# Side-chain swaps in a minibinder against a Knr4/Smi1-like protein

The target was a Knr4/Smi1-like domain-containing protein from Pseudomonadota.

Target sequence: MTAFTPPPLSDTLAWLLGRPVSAEDGPTEDELAAASHRLGCKVPPALHAYYAAVGRRADLMAGFQRFAPLQDLECLGDKLLFLEENQAVCWWATDAQQRVWQTTDLDAPDWHEEDLGLDAFLHTIAYYQMAQGGYPFCGMRACHGFSTQGGLAALLHAMQAQAVVDVAGLRIFTVGPQALVWYLHAEGELAEPGLFLSALDADRFEALCAQWDFDDLG

Starting minibinder: MYIDIFIPPNQDERKDGKITYPVIIIIKDKNGKNTLVPVDIEVDDDGDSTPEQLRETLEEILKELLKKYG

Predicted structure:
């Protein structure tokens, strides 16, 4: 189980929110058109879809990584800069072919292409935004509480965890409605400090922590 | 190459006027191998300059790591 084909972005966003995306979650058609006009180029389809769906939501736009506000999108040469890493030490851009590029220097960019295309990248970021900052309840189970090879796999199986992200040392699983477990790894080996749980609903979060022995971090 | 910075929630320690962040730097090297580089970053606990000190320290560390993995 190495690569995941994501569902349509709208399905991912609806699941993360626990409801369909509504008109209030995104900018108006006029605002989207004005942004494209100002840029003088088309916003690539997957990025346009993300902004249209959730571009007014603080959690999905800036819960962890920081999307440029729609009115601040800008091109650097043939690339459209759209995402700033949470510590502002690297940035992502896309292009007309919906490739994703990263640089650590905006003044003299040394762009490196990401493995994921734009649509798959945005799916990953959407989960990451909610896991890291968007969901209000966060718990942790420290590494010393289980073996990384056998104990983690058995726990995830018992939780009926469903993998939704497996890229760049990050794994994210759903564990029921609007609840995520996630961890960093080096070639499958669980990294310190351990396994994290993030959830939208307080009661479900509390039940998951009690059942699966997560410490409440809040 | 892929770079990301992860600061685990609620894991920073405050002691003697300093904050220590247990940062994990995620790097995908030129051969496609994913590497996690754990670093402890200590900054002054003065409130106003803490985010800038963290960013500046990360920039320095990334320069060295890019020489190694880039």
């Amino acid at each position: 189980m190495t690569a995941f084909t994501p569902p349509p972005l709208s399905d991912t966003l609806a699941w993360l929110l626990g409801r369909p995306v509504s008109a209030e979650d995104g900018p108006t058609e006029d605002e989207l058109a004005a942004a494209s006009h100002r840029l003088g180029c088309k916003v690539p389809p997957a990025l346009h879809a993300y902004y249209a769906a959730v571009g007014r939501r603080a959690d999905l736009m800036a819960g962890f990584q920081r999307f440029a506000p729609l009115q601040d999108l800008e091109c650097l040469g043939d690339k459209l800069l759209f995402l700033e890493e949470n510590q502002a030490v690297c940035w992502w851009a896309t292009d007309a072919q919906q490739r994703v590029w990263q640089t650590t220097d905006l003044d003299a960019p040394d762009w490196h292409e990401e493995d994921l295309g734009l649509d798959a990248f945005l799916h990953t970021i959407a989960y990451y935004q909610m896991a890291q900052g968007g969901y209000p309840f966060c718990g942790m189970r420290a590494c010393h509480g289980f073996s990384t090879q056998g104990g983690l796999a058995a726990l995830l199986h018992a939780m009926q965890a469903q993998a939704v992200v497996d890229v760049a040392g990050l794994r994210i699983f759903t564990v029921g409605p609007q609840a995520l477990v996630w961890y960093l790894h080096a070639e499958g080996e669980l990294a310190e400090p351990g396994l994290f749980l993030s959830a939208l609903d307080a009661d479900r979060f509390e039940a998951l922590c009690a059942q699966w022995d997560f410490d409440d971090l809040g | 190459m892929y770079i990301d910075i992860f600061i685990p929630p609620n894991q920073d320690e405050r002691k003697d006027g300093k904050i220590t962040y247990p940062v994990i730097i995620i790097i995908k090297d030129k051969n496609g191998k994913n590497t996690l580089v754990p670093v402890d970053i200590e900054v002054d606990d003065d409130g106003d300059s803490t985010p800038e000190q963290l960013r500046e320290t990360l920039e320095e560390i990334l320069k060295e790591l890019l020489k190694k993995y880039g």

All structures and binding effects described here were predicted by computation, not measured.

## 1. P9G/I26L/L66I

The binder's loop residue Pro9 rested on target Phe196 and Leu217, its strand residue Ile26 on target Ala168 and Leu184, and its helix residue Leu66 on target Thr104. Predicted binding under P9G/I26L/L66I was severely impaired, so the starting sequence remained the working design. Gly9 made no lasting contact, Leu26 shifted to target Gly169, and Ile66 only grazed Thr104. Packing had thinned at each site, and no single swap could be blamed.

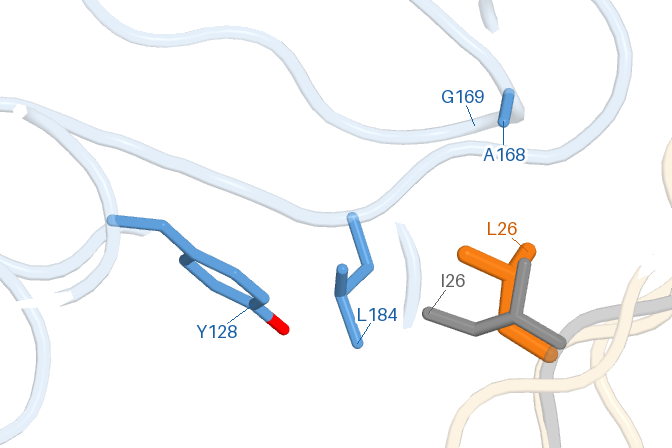
I26L near target Ala168, Gly169 and Leu184, with the old side chain gray, the new one orange and target residues blue. In every panel, a dashed line is a polar contact in that particular model; the text goes by what most predictions agree on, which may be fewer bonds.

## 2. F6Y/I24L/E59Y

Phe6, on the binder's first strand, sat among target Gln132, Trp182, Leu184 and Phe196. Binder Ile24 also touched Leu184, while binder Glu59 brushed target Val89. The combined swaps greatly reduced modelled target engagement and were dropped. Leu24 still met Leu184 and Tyr59 lay against Val89, but Tyr6 kept only Leu184, making position 6 the leading suspect.

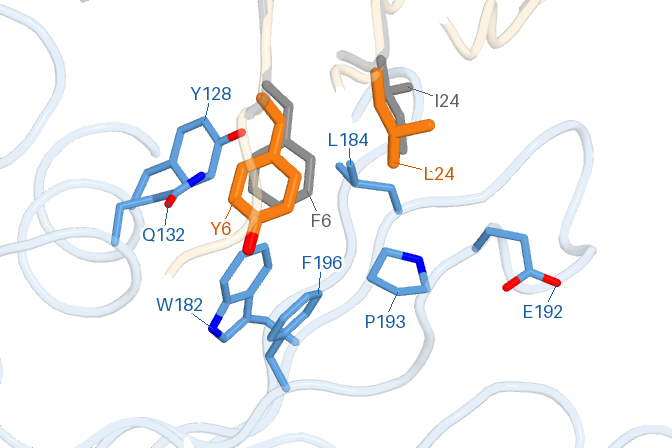
F6Y/I24L with target Gln132, Trp182, Leu184 and Phe196.

## 3. F6Y

F6Y alone added a hydroxyl to the binder ring lying beside target Trp182 and Phe196. This variant was predicted to bind far more weakly than the working design. Tyr6 kept all the ring's partners, although binder Met1 lost target His112 and binder Pro9 lost target Leu217. A hydroxyl is costly to bury without a hydrogen-bond partner, which may be why this largely nonpolar pocket favored phenylalanine.

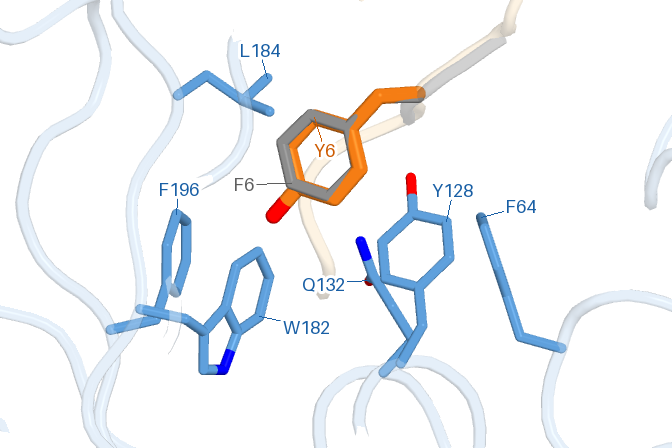
F6Y among target Phe64, Tyr128, Gln132, Trp182, Leu184 and Phe196.

## 4. D4L

Asp4, on the binder's first strand, hydrogen-bonded to target Gln65 and touched target Tyr128, but lay near the like charge of target Glu85. Modelling suggested that the binder gained affinity upon D4L, and this became the working design. Leu4 kept Tyr128 and gave up the hydrogen bond. Binder Met1 left target His112 for target Glu114 and Phe121, forming a backbone hydrogen bond to Glu114. Relief of charge repulsion probably contributed, perhaps helped by the reseated N-terminus.

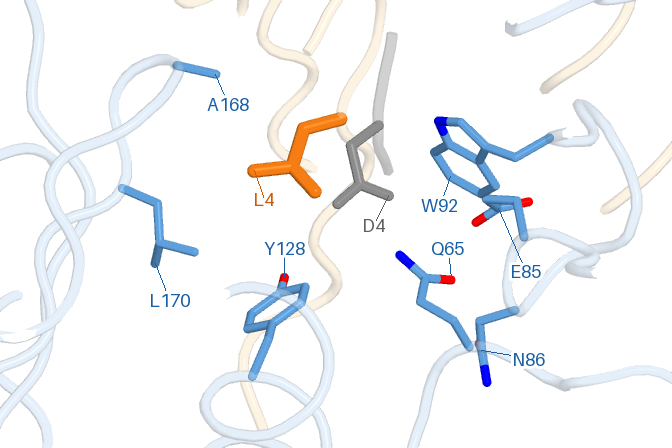
D4L beside target Gln65, Glu85 and Tyr128.

## 5. E59I

In the new working design, the helix residue Glu59 leaned on target Val89. With E59I in place, the binder was expected to hold the target about as before, and the swap was not kept. Ile59 met the same valine, and binder Lys33 gained a salt bridge to target Glu187. A more hydrophobic side chain apparently offered little here.

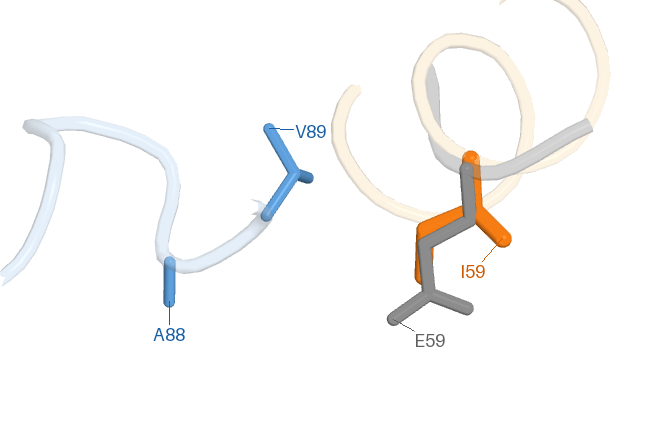
E59I next to target Ala88 and Val89.

## 6. I24V

Ile24, on the binder's third strand, lay against target Leu184. Predicted binding under I24V was preserved, and the working design stayed unchanged. Val24 still reached Leu184, suggesting that the extra carbon of isoleucine was dispensable. Binder Met1 lost target Phe121 but stayed on target Glu114.

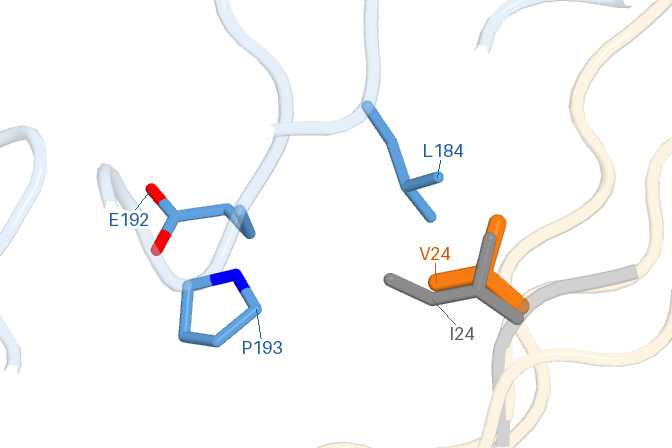
I24V with target Leu184, Glu192 and Pro193.

## 7. N34K

Asn34, on the binder's fourth strand, touched target Ala168. The computed effect of N34K was a large drop in target engagement. Lys34 still touched Ala168, so the local contact did not explain the result. Farther away, binder Met1 left target Glu114 and Phe121 and made a backbone hydrogen bond to target His112. The longer, charged side chain may have disturbed the N-terminus indirectly.

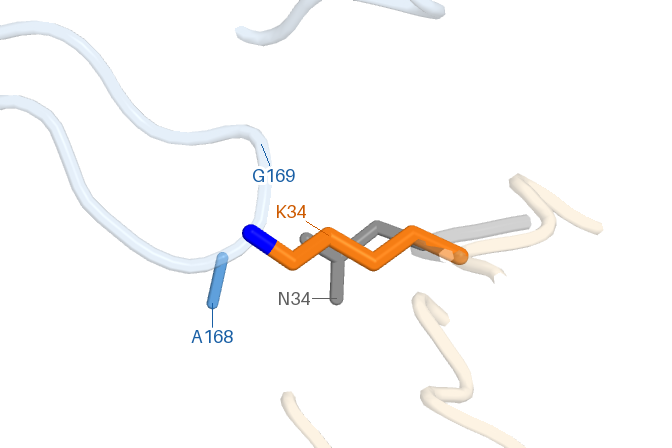
N34K beside target Ala168 and Gly169.

## 8. I5V/Q11M/T57K

The binder's strand residue Ile5 contacted target Glu85, its loop residue Gln11 contacted target Met140, and its helix residue Thr57 had no regular partner. This variant was predicted to bind about as strongly as the working design and was not carried forward. Val5 kept Glu85, Met11 added target Pro193, and Lys57 stayed clear of the target. The swaps could have been individually neutral or could have offset one another.

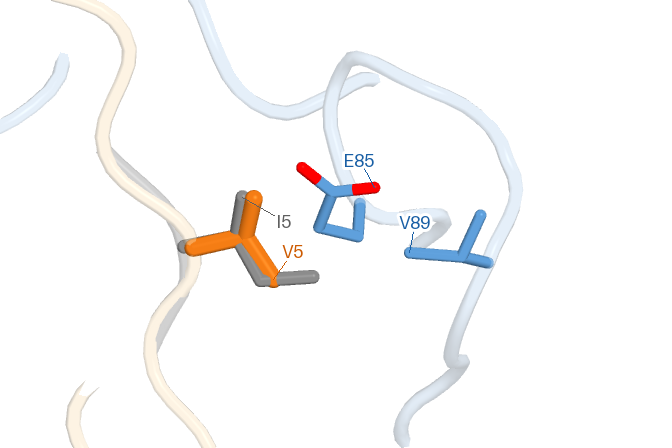
I5V near target Glu85 and Val89.

## 9. Y2L/L4V/I7A

Binder Tyr2 lay against target Gln102 and His112, with a backbone hydrogen bond to target Glu114. Binder Leu4 touched target Tyr128, and binder Ile7 touched target Gln87. Once all three were made smaller, the binder was expected to hold the target more loosely.

Leu2 settled on target Glu114 and Ala168, Val4 scarcely reached Tyr128, and Ala7 lost Gln87 while keeping a backbone hydrogen bond to target Gln132. Binder Met1 again lost its seat. Reduced packing along this segment was a plausible cause, though the swaps were not separated.

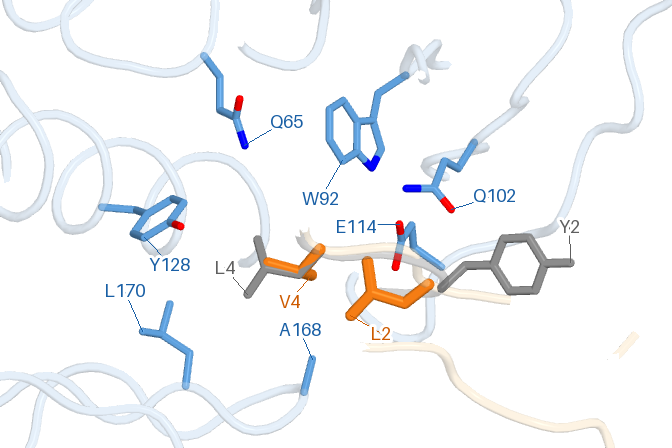
Y2L/L4V with target Gln102, Glu114, Tyr128 and Ala168.

## 10. L66E

Leu66, late in the binder's helix, rested on target Thr104. Modelling indicated a gain in affinity upon L66E, which joined D4L in the working design. Glu66 kept the packing and added a hydrogen bond to Thr104. Glutamate probably suited this partner because its methylene groups can pack against threonine while its carboxylate accepts a hydrogen bond, which a leucine side chain cannot do.

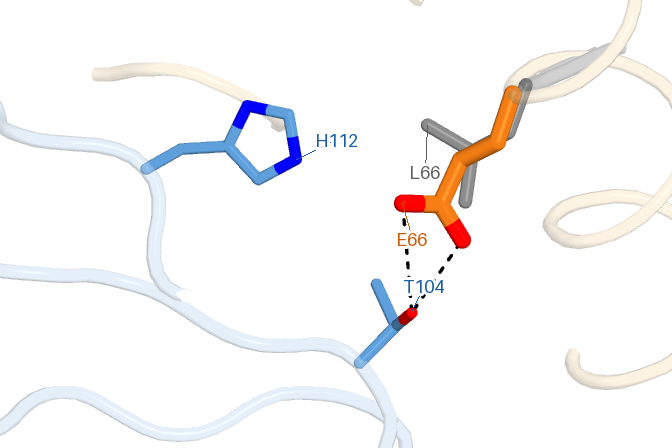
L66E beside target Thr104 and His112.

## 11. I5V

Binder Ile5, still against target Glu85, was now shortened on its own. Predicted binding under I5V was sharply impaired. Val5 kept Glu85, but binder Met1 lost its hold on target Glu114 and Phe121. Since the same swap had been tolerated within variant 8, the loss may have reflected the shifted N-terminus more than any strict need for isoleucine.

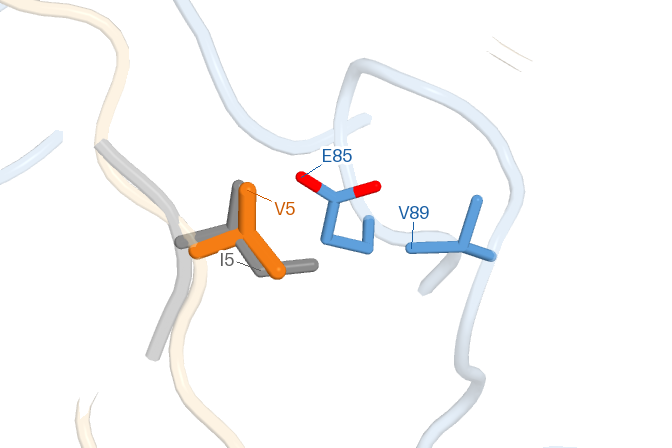
I5V alongside target Glu85 and Val89.

## 12. I3D/P9A/K33R

Binder Ile3 made a backbone hydrogen bond to target Gln102, binder Pro9 sat on target Phe196, and binder Lys33 skimmed target Glu187. Together, the swaps left computed target engagement far below that of the working design. The variant could not be placed reliably on the target, so its contacts were unknown. Aspartate is a poor strand former and alanine lacks the rigidity of proline, but either explanation remained conjecture.

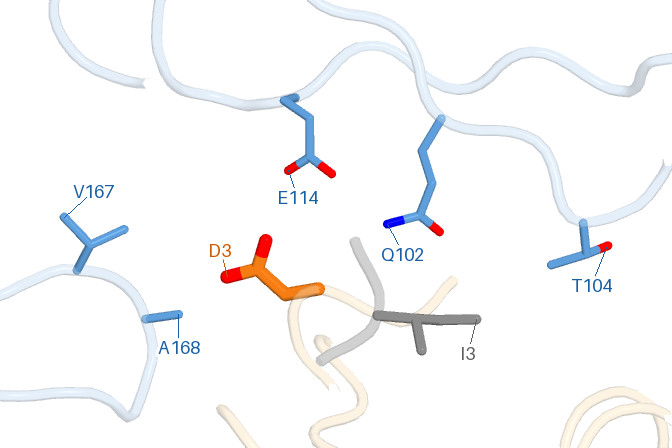
I3D with target Gln102, Thr104 and Glu114.

## 13. M1H/N10F/L58V

Binder Met1 engaged target Glu114 and Phe121, binder Asn10 hydrogen-bonded to the backbone of target Leu217, and binder Leu58 met target Gln87 from the helix. This variant was predicted to bind much more weakly than the working design. Its position on the target was also too uncertain to assign contacts. Phenylalanine cannot reproduce the side-chain hydrogen bonding of asparagine, but any of the swaps might have been responsible.

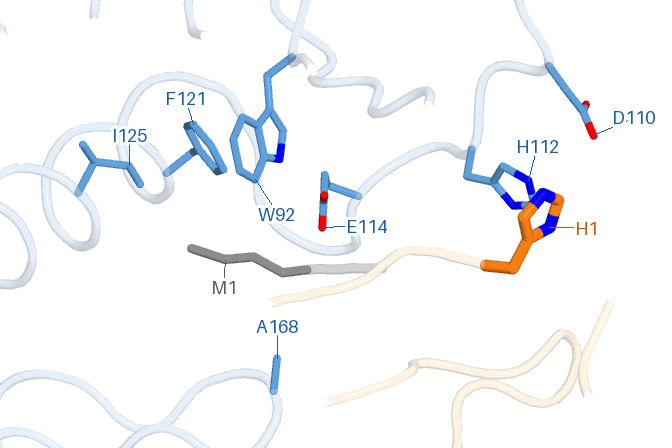
M1H, with the variant overlaid on the earlier design's pose, near target His112, Glu114 and Phe121.

## 14. I5V/I24V/T50E

Binder Ile5 and Ile24 touched target Glu85 and Leu184, respectively, while Thr50 in the binder's helix had no stable contact. Modelling suggested that the binder lost a great deal of affinity upon I5V/I24V/T50E. Both valines kept their partners, and Glu50 remained off the interface. As in variant 11, binder Met1 left target Glu114 and Phe121, hinting at a shared cause, although a contribution from the other swaps could not be excluded.

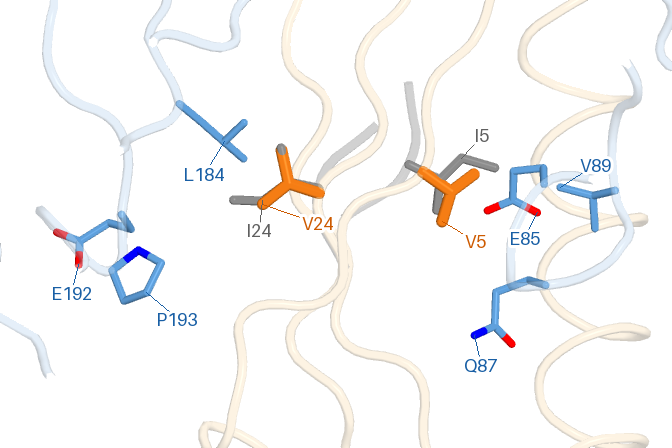
I5V/I24V with target Glu85, Val89 and Leu184.

## 15. T35V/E56Q/G70V

The binder's Thr35 on the fourth strand, Glu56 in the helix and Gly70 at the C-terminus all lacked persistent target contacts. With these swaps in place, the binder was expected to hold the target more tightly, and all three entered the working design.

Val35 and Gln56 still had no partners, and Val70 only brushed target His112, to which binder Tyr2 gained a hydrogen bond. That bond may have helped, as may valine's preference for strands at position 35, but the contacts did not reveal which swap mattered.

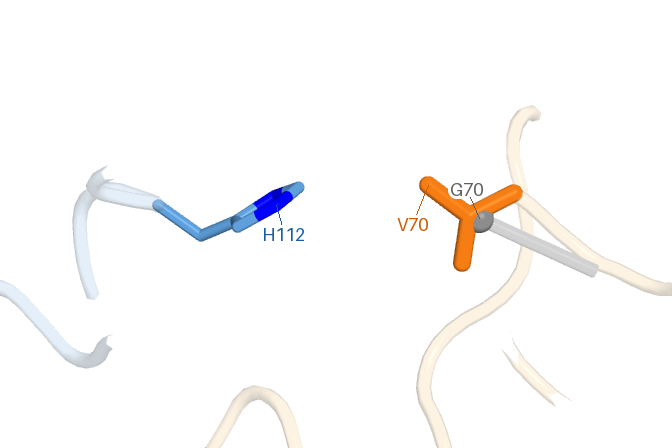
G70V beside target His112.

## 16. I5V

Binder Ile5, again touching target Glu85, was shortened in the updated working design. Predicted target engagement with I5V was comparable, and isoleucine was retained. Val5 kept Glu85, and this time no contacts changed elsewhere. The contrast with variant 11 suggested that the cost of this swap depended on the surrounding sequence, possibly on whether the N-terminus stayed seated.

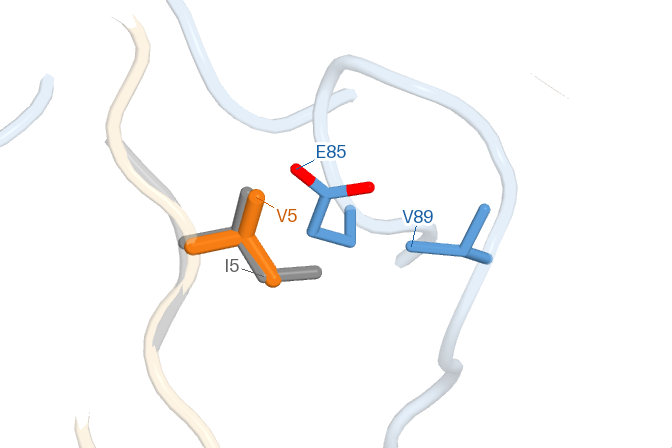
I5V with target Glu85 and Val89.

## What the predictions favored

The best design was variant 15, carrying D4L/T35V/E56Q/L66E/G70V. Its predicted binding was far better than that of the starting design, and its interface was modelled with confidence.

Final sequence: MYILIFIPPNQDERKDGKITYPVIIIIKDKNGKNVLVPVDIEVDDDGDSTPEQLRQTLEEILKELEKKYV

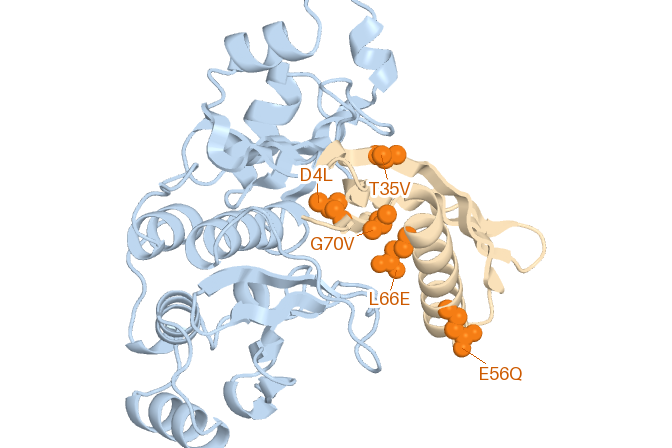
The whole final complex, with the target pale blue, the binder pale orange and side chains that differ from the start as orange spheres.

The predictions favored a largely hydrophobic first strand on the binder. Position 6 was best served by phenylalanine, against target Gln132, Trp182, Leu184 and Phe196. Position 4 preferred leucine, which finally lay on target Leu170 and Leu184, to an aspartate near target Glu85. In the helix, position 66 preferred a glutamate able to hydrogen-bond to target Thr104.

Other preferences rested on grouped swaps or indirect shifts and were less certain. They included binder Met1 on target Glu114 and Phe121, binder Tyr2 on target Gln102 and His112, binder Pro9 on target Phe196, and binder Ile26 on target Leu184. Binder positions 24 and 59 were more permissive, accepting valine and isoleucine, respectively, as single swaps.

The predictions argued against a hydroxyl on the ring at binder position 6, aspartate at position 4 and lysine at position 34. Isoleucine was the safer choice at position 5, where valine was tolerated only in some sequences. They also disfavored swaps that kept their own contacts but drew binder Met1 away from target Glu114.